The antibody covers a mostly helical surface of a rubrerythrin diiron-binding domain-containing protein from Thermotogota. Exposed isoleucines, leucines and aromatic rings lie here among small polar residues, arginines and glutamates.

Target sequence: MIGPRDLLNIALRIESTGYSYYKNLTEKTEGETKALFERLAEQERDHSRKFKEILEKYEQDLNPSDEVLGYLEALAEISIFPKLEETPPDDLREAVRRAIEVEKDSIVFYSEILSYVPEKEPVQTIIDEEKKHLRDLLRLEV

Starting heavy-chain and light-chain variable domains: VH: QITLKESGPTLVKPTQTLTLTCTVSGFSLTSYKVNWIRQPPGKALEWLGVILIRGSTYYNAAFMSRLTITKDNSKNQVVLTMNNMDPVDTATYYCARNYRLSPGQLFDYWGQGTLVTVSS VL: DIQMTQSPSSLSASVGDRVTITCKASQDILLALAWYQQKPGKAPKLLIYYASFRFTGVPDRFSGSGYGTDFTFTISSLQPEDIATYFCQQHFSVSATFGQGTKLEIK

In silico complex, binder last:
């Protein structure tokens, strides 16, 4: 059974694998599309740093219920990680569709974490940035 | 108590196939990935491969033509098969559990290792 | 493959000394770096993961830091039982890779 620290470790894993995913897409694209993926990768890199800071500062203050922990672990292991940890599809349209689904699931995951951190602003900033990622991906012509 | 234990032959002749079994206790193979890692005498550790919870595998590219990792969840066993052994493959072979909540492969519990010598 | 370059290769220090070992990745691995302790004839033990998180039961004198490509492992006050070889390992990509190790001896 996972504990409260594990939620932040899951967040770190989401951001690390997301960084790798967008970096791979950067290598396969050009122009404005490449620039978007470079920006998304850098933001995932920054989010990784922010979540680590939250874990280091607030680990002992987190107190989610066992039910919430189980739900969030299942969301990550069943929905998020399989999409991110596979090699990106060669088809850019399918790769972007997968990224869109992961952004949606990440927003849900981070919104639940928001309820349990004492200092909400860093997590809310990440949520707002993930929403912008989603909008940018939905507008992307591929 | 979490344990992993490697078993199999300790001496193999060149060109033969090595088969090692990792028997696990204290955790389920349906919940954790298991890796194989080796260490040639006096040298760095080399990751060989991982078998995922659902049975898919990833292998080190340098070895992938010669490696097969399989498992039997009900027997708590993970099996490494490595073909066409050569004296340079002499090493201590470890199996290790993957910490499931980190990116990549992170090895939280290791077996004691078994030294496999490849010589005529 | 992501190559891990560790230094120094060996180190001799006195009990109570502060010991520092470095590890450099050939590409950006964010925070995904682990440190292991390996005593002669034994399997490695996980000490530090994600650059700075101590694994369960690891004494406070062991610490890590770093981000991106440059990482540091520190023993704040060396104890006699800390004689071992120490390895870094990236846990960023699917294919794990290790540093060559630092052999630590006590004067």
């Amino acid at each position: 059974m996972i504990g409260p620290r594990d939620l932040l470790n899951i967040a770190l894993r989401i951001e690390s694998t997301g960084y790798s995913y967008y970096k791979n897409l950067t290598e396969k694209t050009e122009g404005e599309t490449k620039a978007l993926f470079e920006r998304l990768a850098e933001q995932e890199r920054d989010h990784s740093r922010k979540f680590k800071e939250i874990l280091e500062k607030y680990e002992q203050d987190l107190n989610p219920s066992d039910e919430v922990l189980g739900y969030l672990e299942a969301l990550a292991e069943i929905s998020i990680f399989p999409k991110l940890e596979e090699t990106p599809p060669d088809d850019l349209r399918e790769a972007v569709r997968r990224a869109i689904e992961v952004e949606k699931d990440s927003i849900v995951f981070y919104s639940e974490i928001l309820s349990y951190v004492p200092e909400k602003e860093p997590v809310q900033t990440i949520i707002d940035e993930e929403k912008k990622h989603l909008r940018d991906l939905l507008r992307l012509e591929v | 108590q979490i344990t992993l234990k490697e078993s199999g032959p300790t001496l193999v002749k060149p060109t033969q196939t090595l088969t090692l079994t990792c028997t696990v206790s204290g955790f389920s193979l349906t919940s954790y990935k298991v890796n194989w890692i080796r260490q040639p005498p006096g040298k760095a550790l080399e990751w060989l491969g991982v078998i995922l919870i659902r049975g898919s595998t990833y292998y080190n590219a340098a070895f992938m033509s010669r490696l097969t990792i399989t498992k039997d969840n009900s027997k708590n066993q993970v099996v490494l098969t490595m073909n066409n052994m050569d004296p340079v493959d002499t090493a201590t072979y470890y199996c290790a559990r993957n910490y499931r909540l980190s990116p990549g492969q992170l090895f939280d519990y290791w077996g004691q290792g078994t030294l496999v010598t490849v010589s005529s | 493959d992501i190559q891990m370059t560790q230094s120094p290769s060996s180190l001799s220090a006195s009990v109570g000394d502060r010991v520092t070992i470095t590890c450099k990745a050939s590409q950006d691995i964010l925070l995904a770096l682990a440190w292991y302790q390996q005593k002669p004839g034994k399997a490695p033990k996980l000490l530090i993961y994600y650059a700075s998180f101590r694994f369960t039961g690891v004494p406070d004198r062991f610490s890590g830091s770093g981000y991106g490509t440059d990482f540091t492992f520190t023993i704040s006050s060396l104890q006699p039982e800390d004689i071992a070889t120490y390895f870094c390992q990236q846990h960023f990509s699917v294919s794990a890779t290790f540093g060559q190790g630092t052999k630590l001896e006590i004067k």

All structures and outcomes here come from computer prediction, with nothing measured at the bench. Numbering runs sequentially along each chain and follows no antibody scheme. Each design is compared with the baseline, the best design so far, which at first is the starting antibody.

The first design carries light-chain D28S in CDR-L1, where the aspartate lies against target R45 and forms a salt bridge with it. It is a poorer predicted binder, and the baseline stands. The complex cannot be modelled reliably, so the serine's contacts are unknown. Being both short and uncharged, serine probably offers nothing to replace the ion pair.

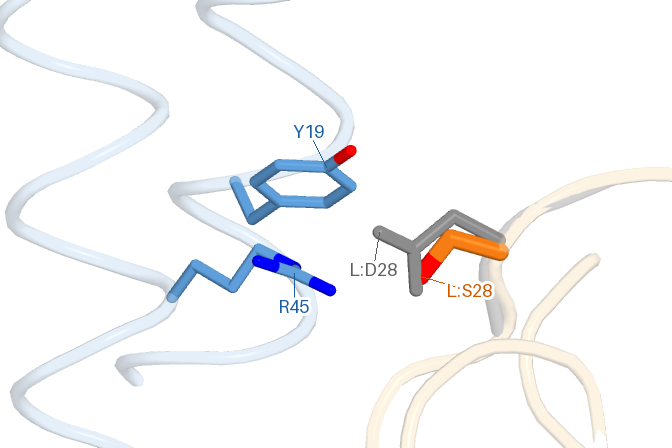
Light-chain D28S is overlaid on the baseline pose near target Y19 and R45, with the old side chain gray, the new one orange and target residues blue. Throughout, dashed lines are the polar contacts of just the one model drawn; only those that persist from model to model count as bonds in the text.

The next design combines heavy-chain I53H and L101F. The isoleucine, in CDR-H2, has no consistent contact with the target, while the leucine, in CDR-H3, rests on target I2, D6 and I10. This design ranks better, and both mutations enter the baseline. The phenylalanine keeps the leucine's contacts and also reaches target F81, and neighbouring heavy-chain R100 gains a salt bridge to target E77, though light-chain F92 loses touch with target S20. The histidine makes no lasting contact. Fuller coverage of a hydrophobic patch is a plausible explanation, but the two mutations are not separated here.

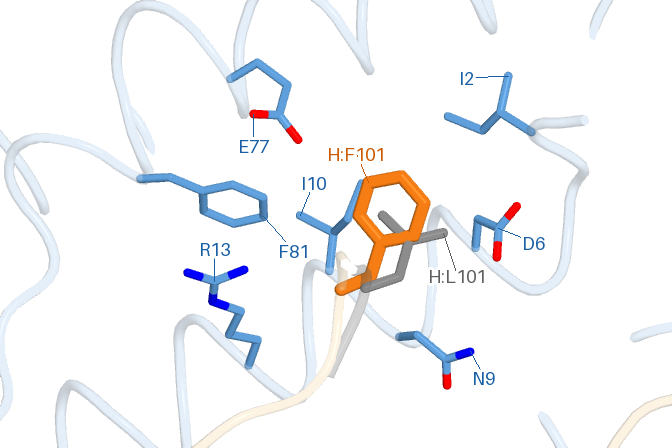
Heavy-chain L101F is shown with target I2, D6, I10, E77 and F81.

Heavy-chain F101L is then paired with light-chain Y50D. The phenylalanine covers target I2, D6, I10 and F81, and the CDR-L2 tyrosine lies against target L12. The result is expected to be a much weaker binder, and neither mutation is kept. No dependable pose emerges. The design removes aromatic rings from two nonpolar contacts, and a carboxylate beside target L12 would probably be costly to bury.

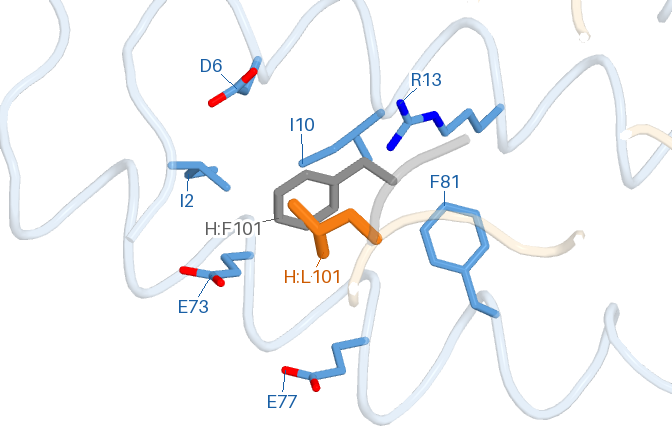
Heavy-chain F101L appears among target I2, D6, I10, E73, E77 and F81.

Light-chain L30D changes a CDR-L1 leucine that touches target S16, Y19 and R45. The design ranks worse, so the leucine stays. The aspartate still meets R45 and forms a hydrogen bond to target S48, but it leaves S16 and Y19. Elsewhere, light-chain D28 gains a hydrogen bond to target Y19 and light-chain F92 regains target S20. These additions apparently do not repay the lost nonpolar packing, even with an arginine close to the new negative charge.

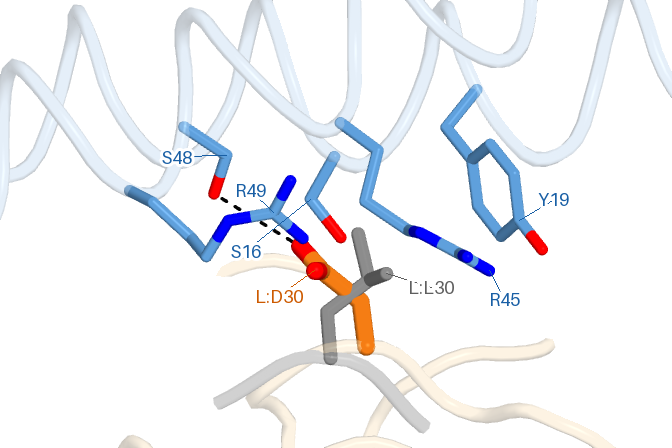
Light-chain L30D is shown beside target S16, Y19, R45, S48 and R49.

Another design joins heavy-chain S102W with light-chain S52Q. The CDR-H3 serine only grazes target R13, whereas the CDR-L2 serine hydrogen-bonds to target K52 and E56. This is a far poorer predicted binder and is set aside. Its placement on the target is too uncertain to assign contacts. Tryptophan may be too bulky for its site, the longer glutamine may misplace the hydrogen-bonding group, or both.

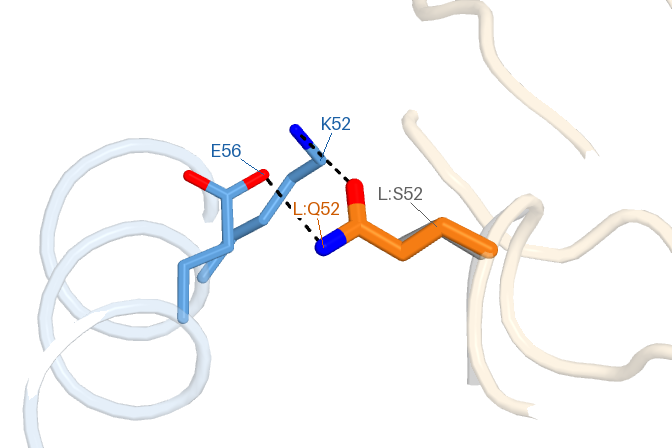
Light-chain S52Q is drawn with target K52 and E56.

Heavy-chain F101L next comes with light-chain V94P. The phenylalanine sits on target I2, D6, I10 and F81, and the CDR-L3 valine has no regular partner on the target. The design ranks worse, leaving the baseline unchanged. The leucine touches target I10, E73, E77 and F81 but misses I2 and D6, and heavy-chain R100 loses its salt bridge to E77. This fits a preference for a ring at heavy-chain 101, although the proline, itself out of steady contact, could also alter its loop.

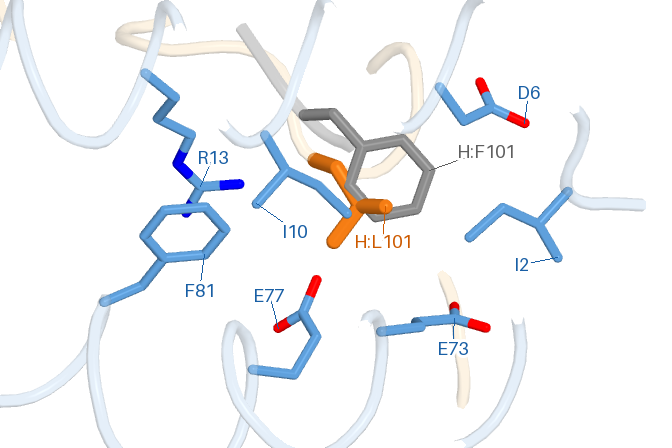
Heavy-chain F101L is viewed against target I2, D6, I10, E73, E77 and F81.

Heavy-chain S102V and P103G change adjacent residues of CDR-H3. The serine brushes target R13, and the proline rests against target R13 and S16. The design is expected to be a stronger binder and becomes the baseline. The valine now packs against target N9, while the glycine has only a glancing contact with R13. Heavy-chain F101 picks up target E73, and light-chain F53 loses target K52. Valine may supply useful packing and glycine may let the loop settle differently, but this comparison cannot divide the credit.

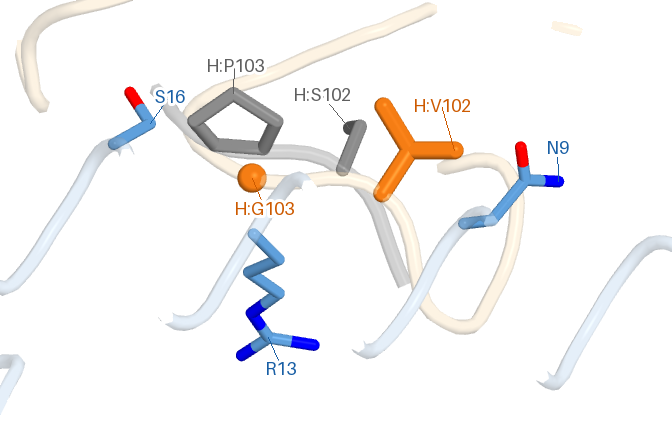
Heavy-chain S102V and P103G are shown with target N9, R13 and S16.

The following design carries heavy-chain F101W and light-chain D28Q. In the baseline, the phenylalanine contacts target I2, D6, I10 and E73, and the aspartate pairs with target R45. The design ranks about the same and is not adopted. Tryptophan keeps the ring's contacts and adds target E77 and F81, while glutamine trades the salt bridge for packing against target Y19. Light-chain F53 also reaches target E56, and the backbone of light-chain V94 bonds to target E86. Both mutations may be tolerated, or a gain from one may offset a loss from the other.

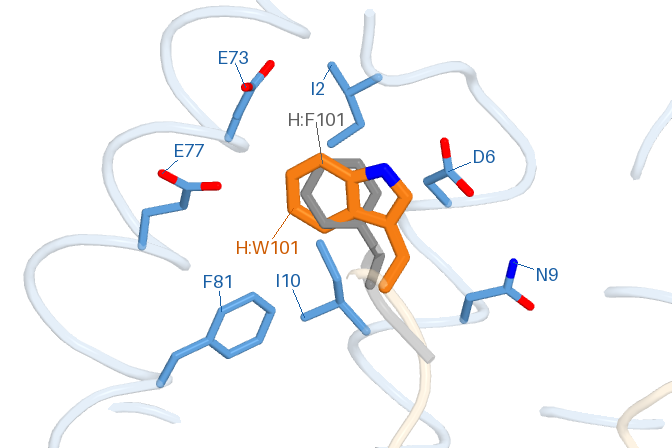
Heavy-chain F101W appears with target I2, D6, I10, E73, E77 and F81.

Heavy-chain V102N replaces the valine that lies against target N9. It gives a poorer predicted binder, so valine is retained. The asparagine leaves N9 and only skims target R13. Farther away, light-chain F53 loses target L12, and light-chain Y67 loses its hydrogen bond to target S48. Since this mutation is made alone, it suggests that a compact nonpolar side chain suits the position better than a polar one of similar size.

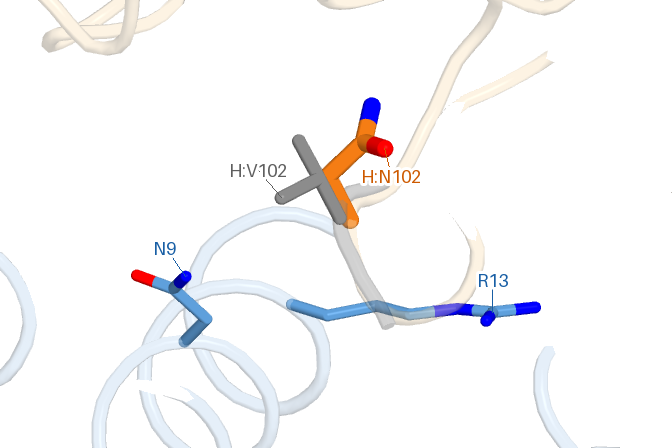
Heavy-chain V102N is drawn beside target N9 and R13.

Light-chain L31I and F92W are tested together. The CDR-L1 leucine contacts target L12 and K52, and the CDR-L3 phenylalanine contacts target Y19. The design ranks far worse and is dropped. Isoleucine keeps the same partners, and tryptophan spreads over target S16, Y19 and S20. Heavy-chain Y99 gains a hydrogen bond to target N9 and light-chain F53 meets target E56, while light-chain Y67 loses its bond to target S48. These contacts do not explain so large a decline.

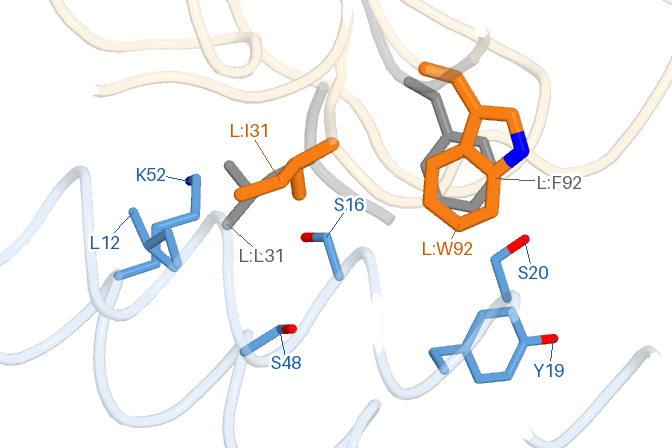
Light-chain L31I and F92W are shown with target L12, S16, Y19, S20, S48 and K52.

Heavy-chain F101K and light-chain F92D change two phenylalanines, the first lying on target I2, D6, I10 and E73 and the second on target Y19. The design is expected to be a far weaker binder, and both rings stay in the baseline. The prediction settles on no trustworthy arrangement of the complex. Charged groups are probably poor substitutes on these partly hydrophobic surfaces, even with acidic residues near the lysine's site, though the share of each mutation is unknown.

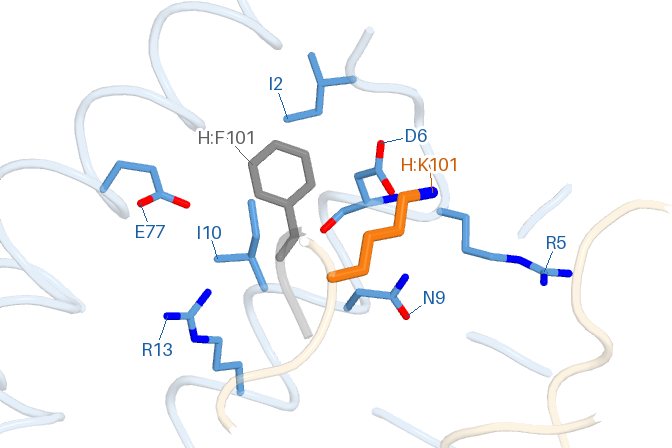
Heavy-chain F101K is overlaid on the baseline pose near target I2, D6, I10 and E77.

Light-chain A32N alters a CDR-L1 alanine that makes no sustained contact with the target. The design is a far better predicted binder and becomes the baseline. The asparagine forms a hydrogen bond to target S16. In addition, light-chain Y50 bonds to the backbone of target N9, and light-chain F53 packs against target K52 and E56. The amide seems to reach a hydroxyl that alanine cannot, without giving up an existing contact, and it may help seat the neighbouring CDR-L2.

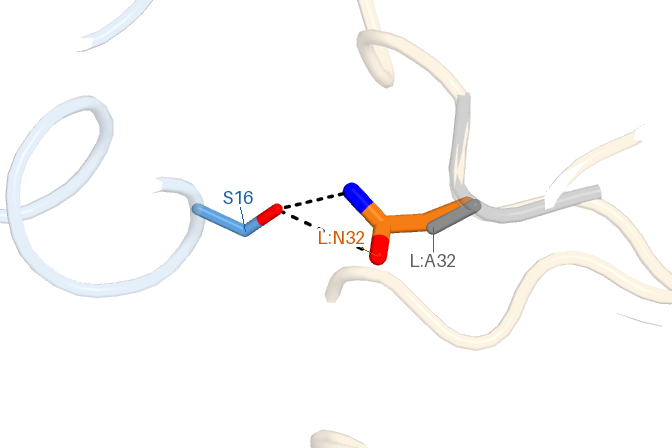
Light-chain A32N is shown with target S16.

Heavy-chain Y32F is combined with light-chain Y49G. The CDR-H1 tyrosine has no persistent target contact, while the light-chain framework tyrosine hydrogen-bonds to target R5 and N9. The design ranks far worse and is not carried forward. Neither new residue engages the target steadily. Heavy-chain Y58 and R100 lose their hydrogen bonds to target E85 and R13, respectively. Heavy-chain F101 and light-chain F53 gain some packing, and heavy-chain K33 moves away from the like charge of target R13, but these changes evidently fall short. Loss of the light-chain tyrosine is the likelier cause, although it is not tested alone.

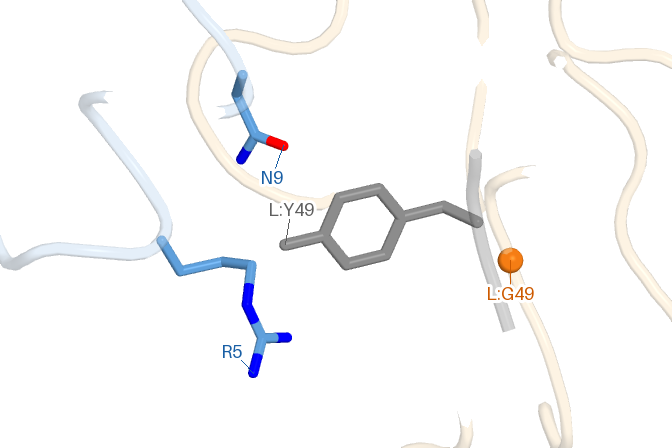
Light-chain Y49G appears beside target R5 and N9.

Heavy-chain Y58Q is paired with light-chain R54W. The CDR-H2 tyrosine hydrogen-bonds to the backbone of target E85, and the CDR-L2 arginine uses its own backbone to bond to target R5. The design is expected to be a weaker binder, and the baseline holds. Tryptophan preserves the backbone bond, but glutamine makes no stable contact. Heavy-chain Y99 and R100 lose hydrogen bonds to target D6 and R13, while heavy-chain K33 again moves away from R13. Glutamine may lack the tyrosine's reach, though an effect of the tryptophan cannot be excluded.

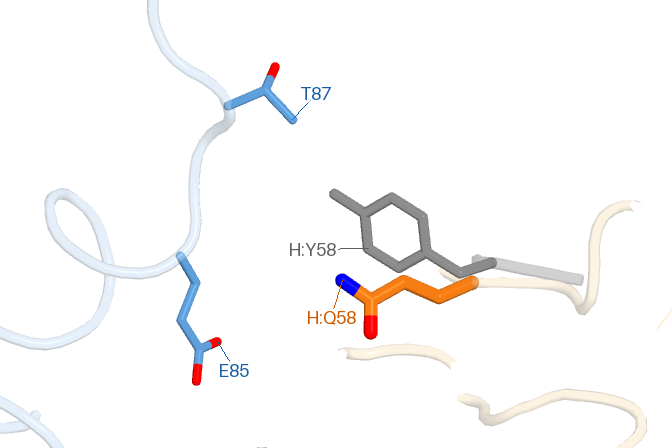
Heavy-chain Y58Q is drawn with target E85 and T87.

The best design overall carries heavy-chain I53H, L101F, S102V and P103G together with light-chain A32N. It ranks far better than the starting antibody, and its interface is predicted with confidence.

Its sequence: VH: QITLKESGPTLVKPTQTLTLTCTVSGFSLTSYKVNWIRQPPGKALEWLGVILHRGSTYYNAAFMSRLTITKDNSKNQVVLTMNNMDPVDTATYYCARNYRFVGGQLFDYWGQGTLVTVSS VL: DIQMTQSPSSLSASVGDRVTITCKASQDILLNLAWYQQKPGKAPKLLIYYASFRFTGVPDRFSGSGYGTDFTFTISSLQPEDIATYFCQQHFSVSATFGQGTKLEIK

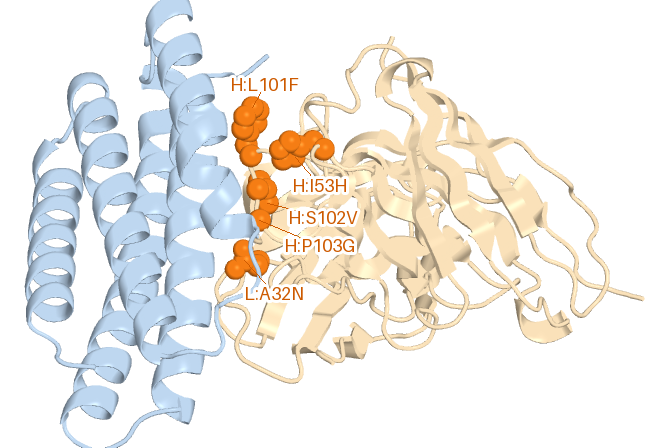
The whole final complex is shown with the target pale blue, the binder pale orange and the side chains that differ from the start as orange spheres.

On the heavy chain, the predictions favor an aromatic ring at 101 over target I2, D6, I10 and F81, and a compact nonpolar residue at 102 against target N9, here accompanied by glycine at 103. Heavy-chain R100 pairs with target E73 and E77 in the model, though it is never varied, and heavy-chain Y58 reaches the backbone of target E85.

On the light chain, they favor leucine at 30 against target S16, Y19 and R45, and asparagine at 32 to bond with S16, the clearest gain from a single mutation. Aspartate is preferred to serine at 28, beside target R45. Paired mutations give less direct support for keeping light-chain Y49 and Y50 along target R5, N9 and L12, light-chain S52 by target K52 and E56, and light-chain L31 and F92 against target L12 and Y19, respectively.

The predictions disfavor putting charges in place of hydrophobic contact residues and removing tyrosines that reach the target. Extra bulk is no dependable help, since no design that introduces tryptophan improves on its baseline, even where the larger ring touches more of the surface.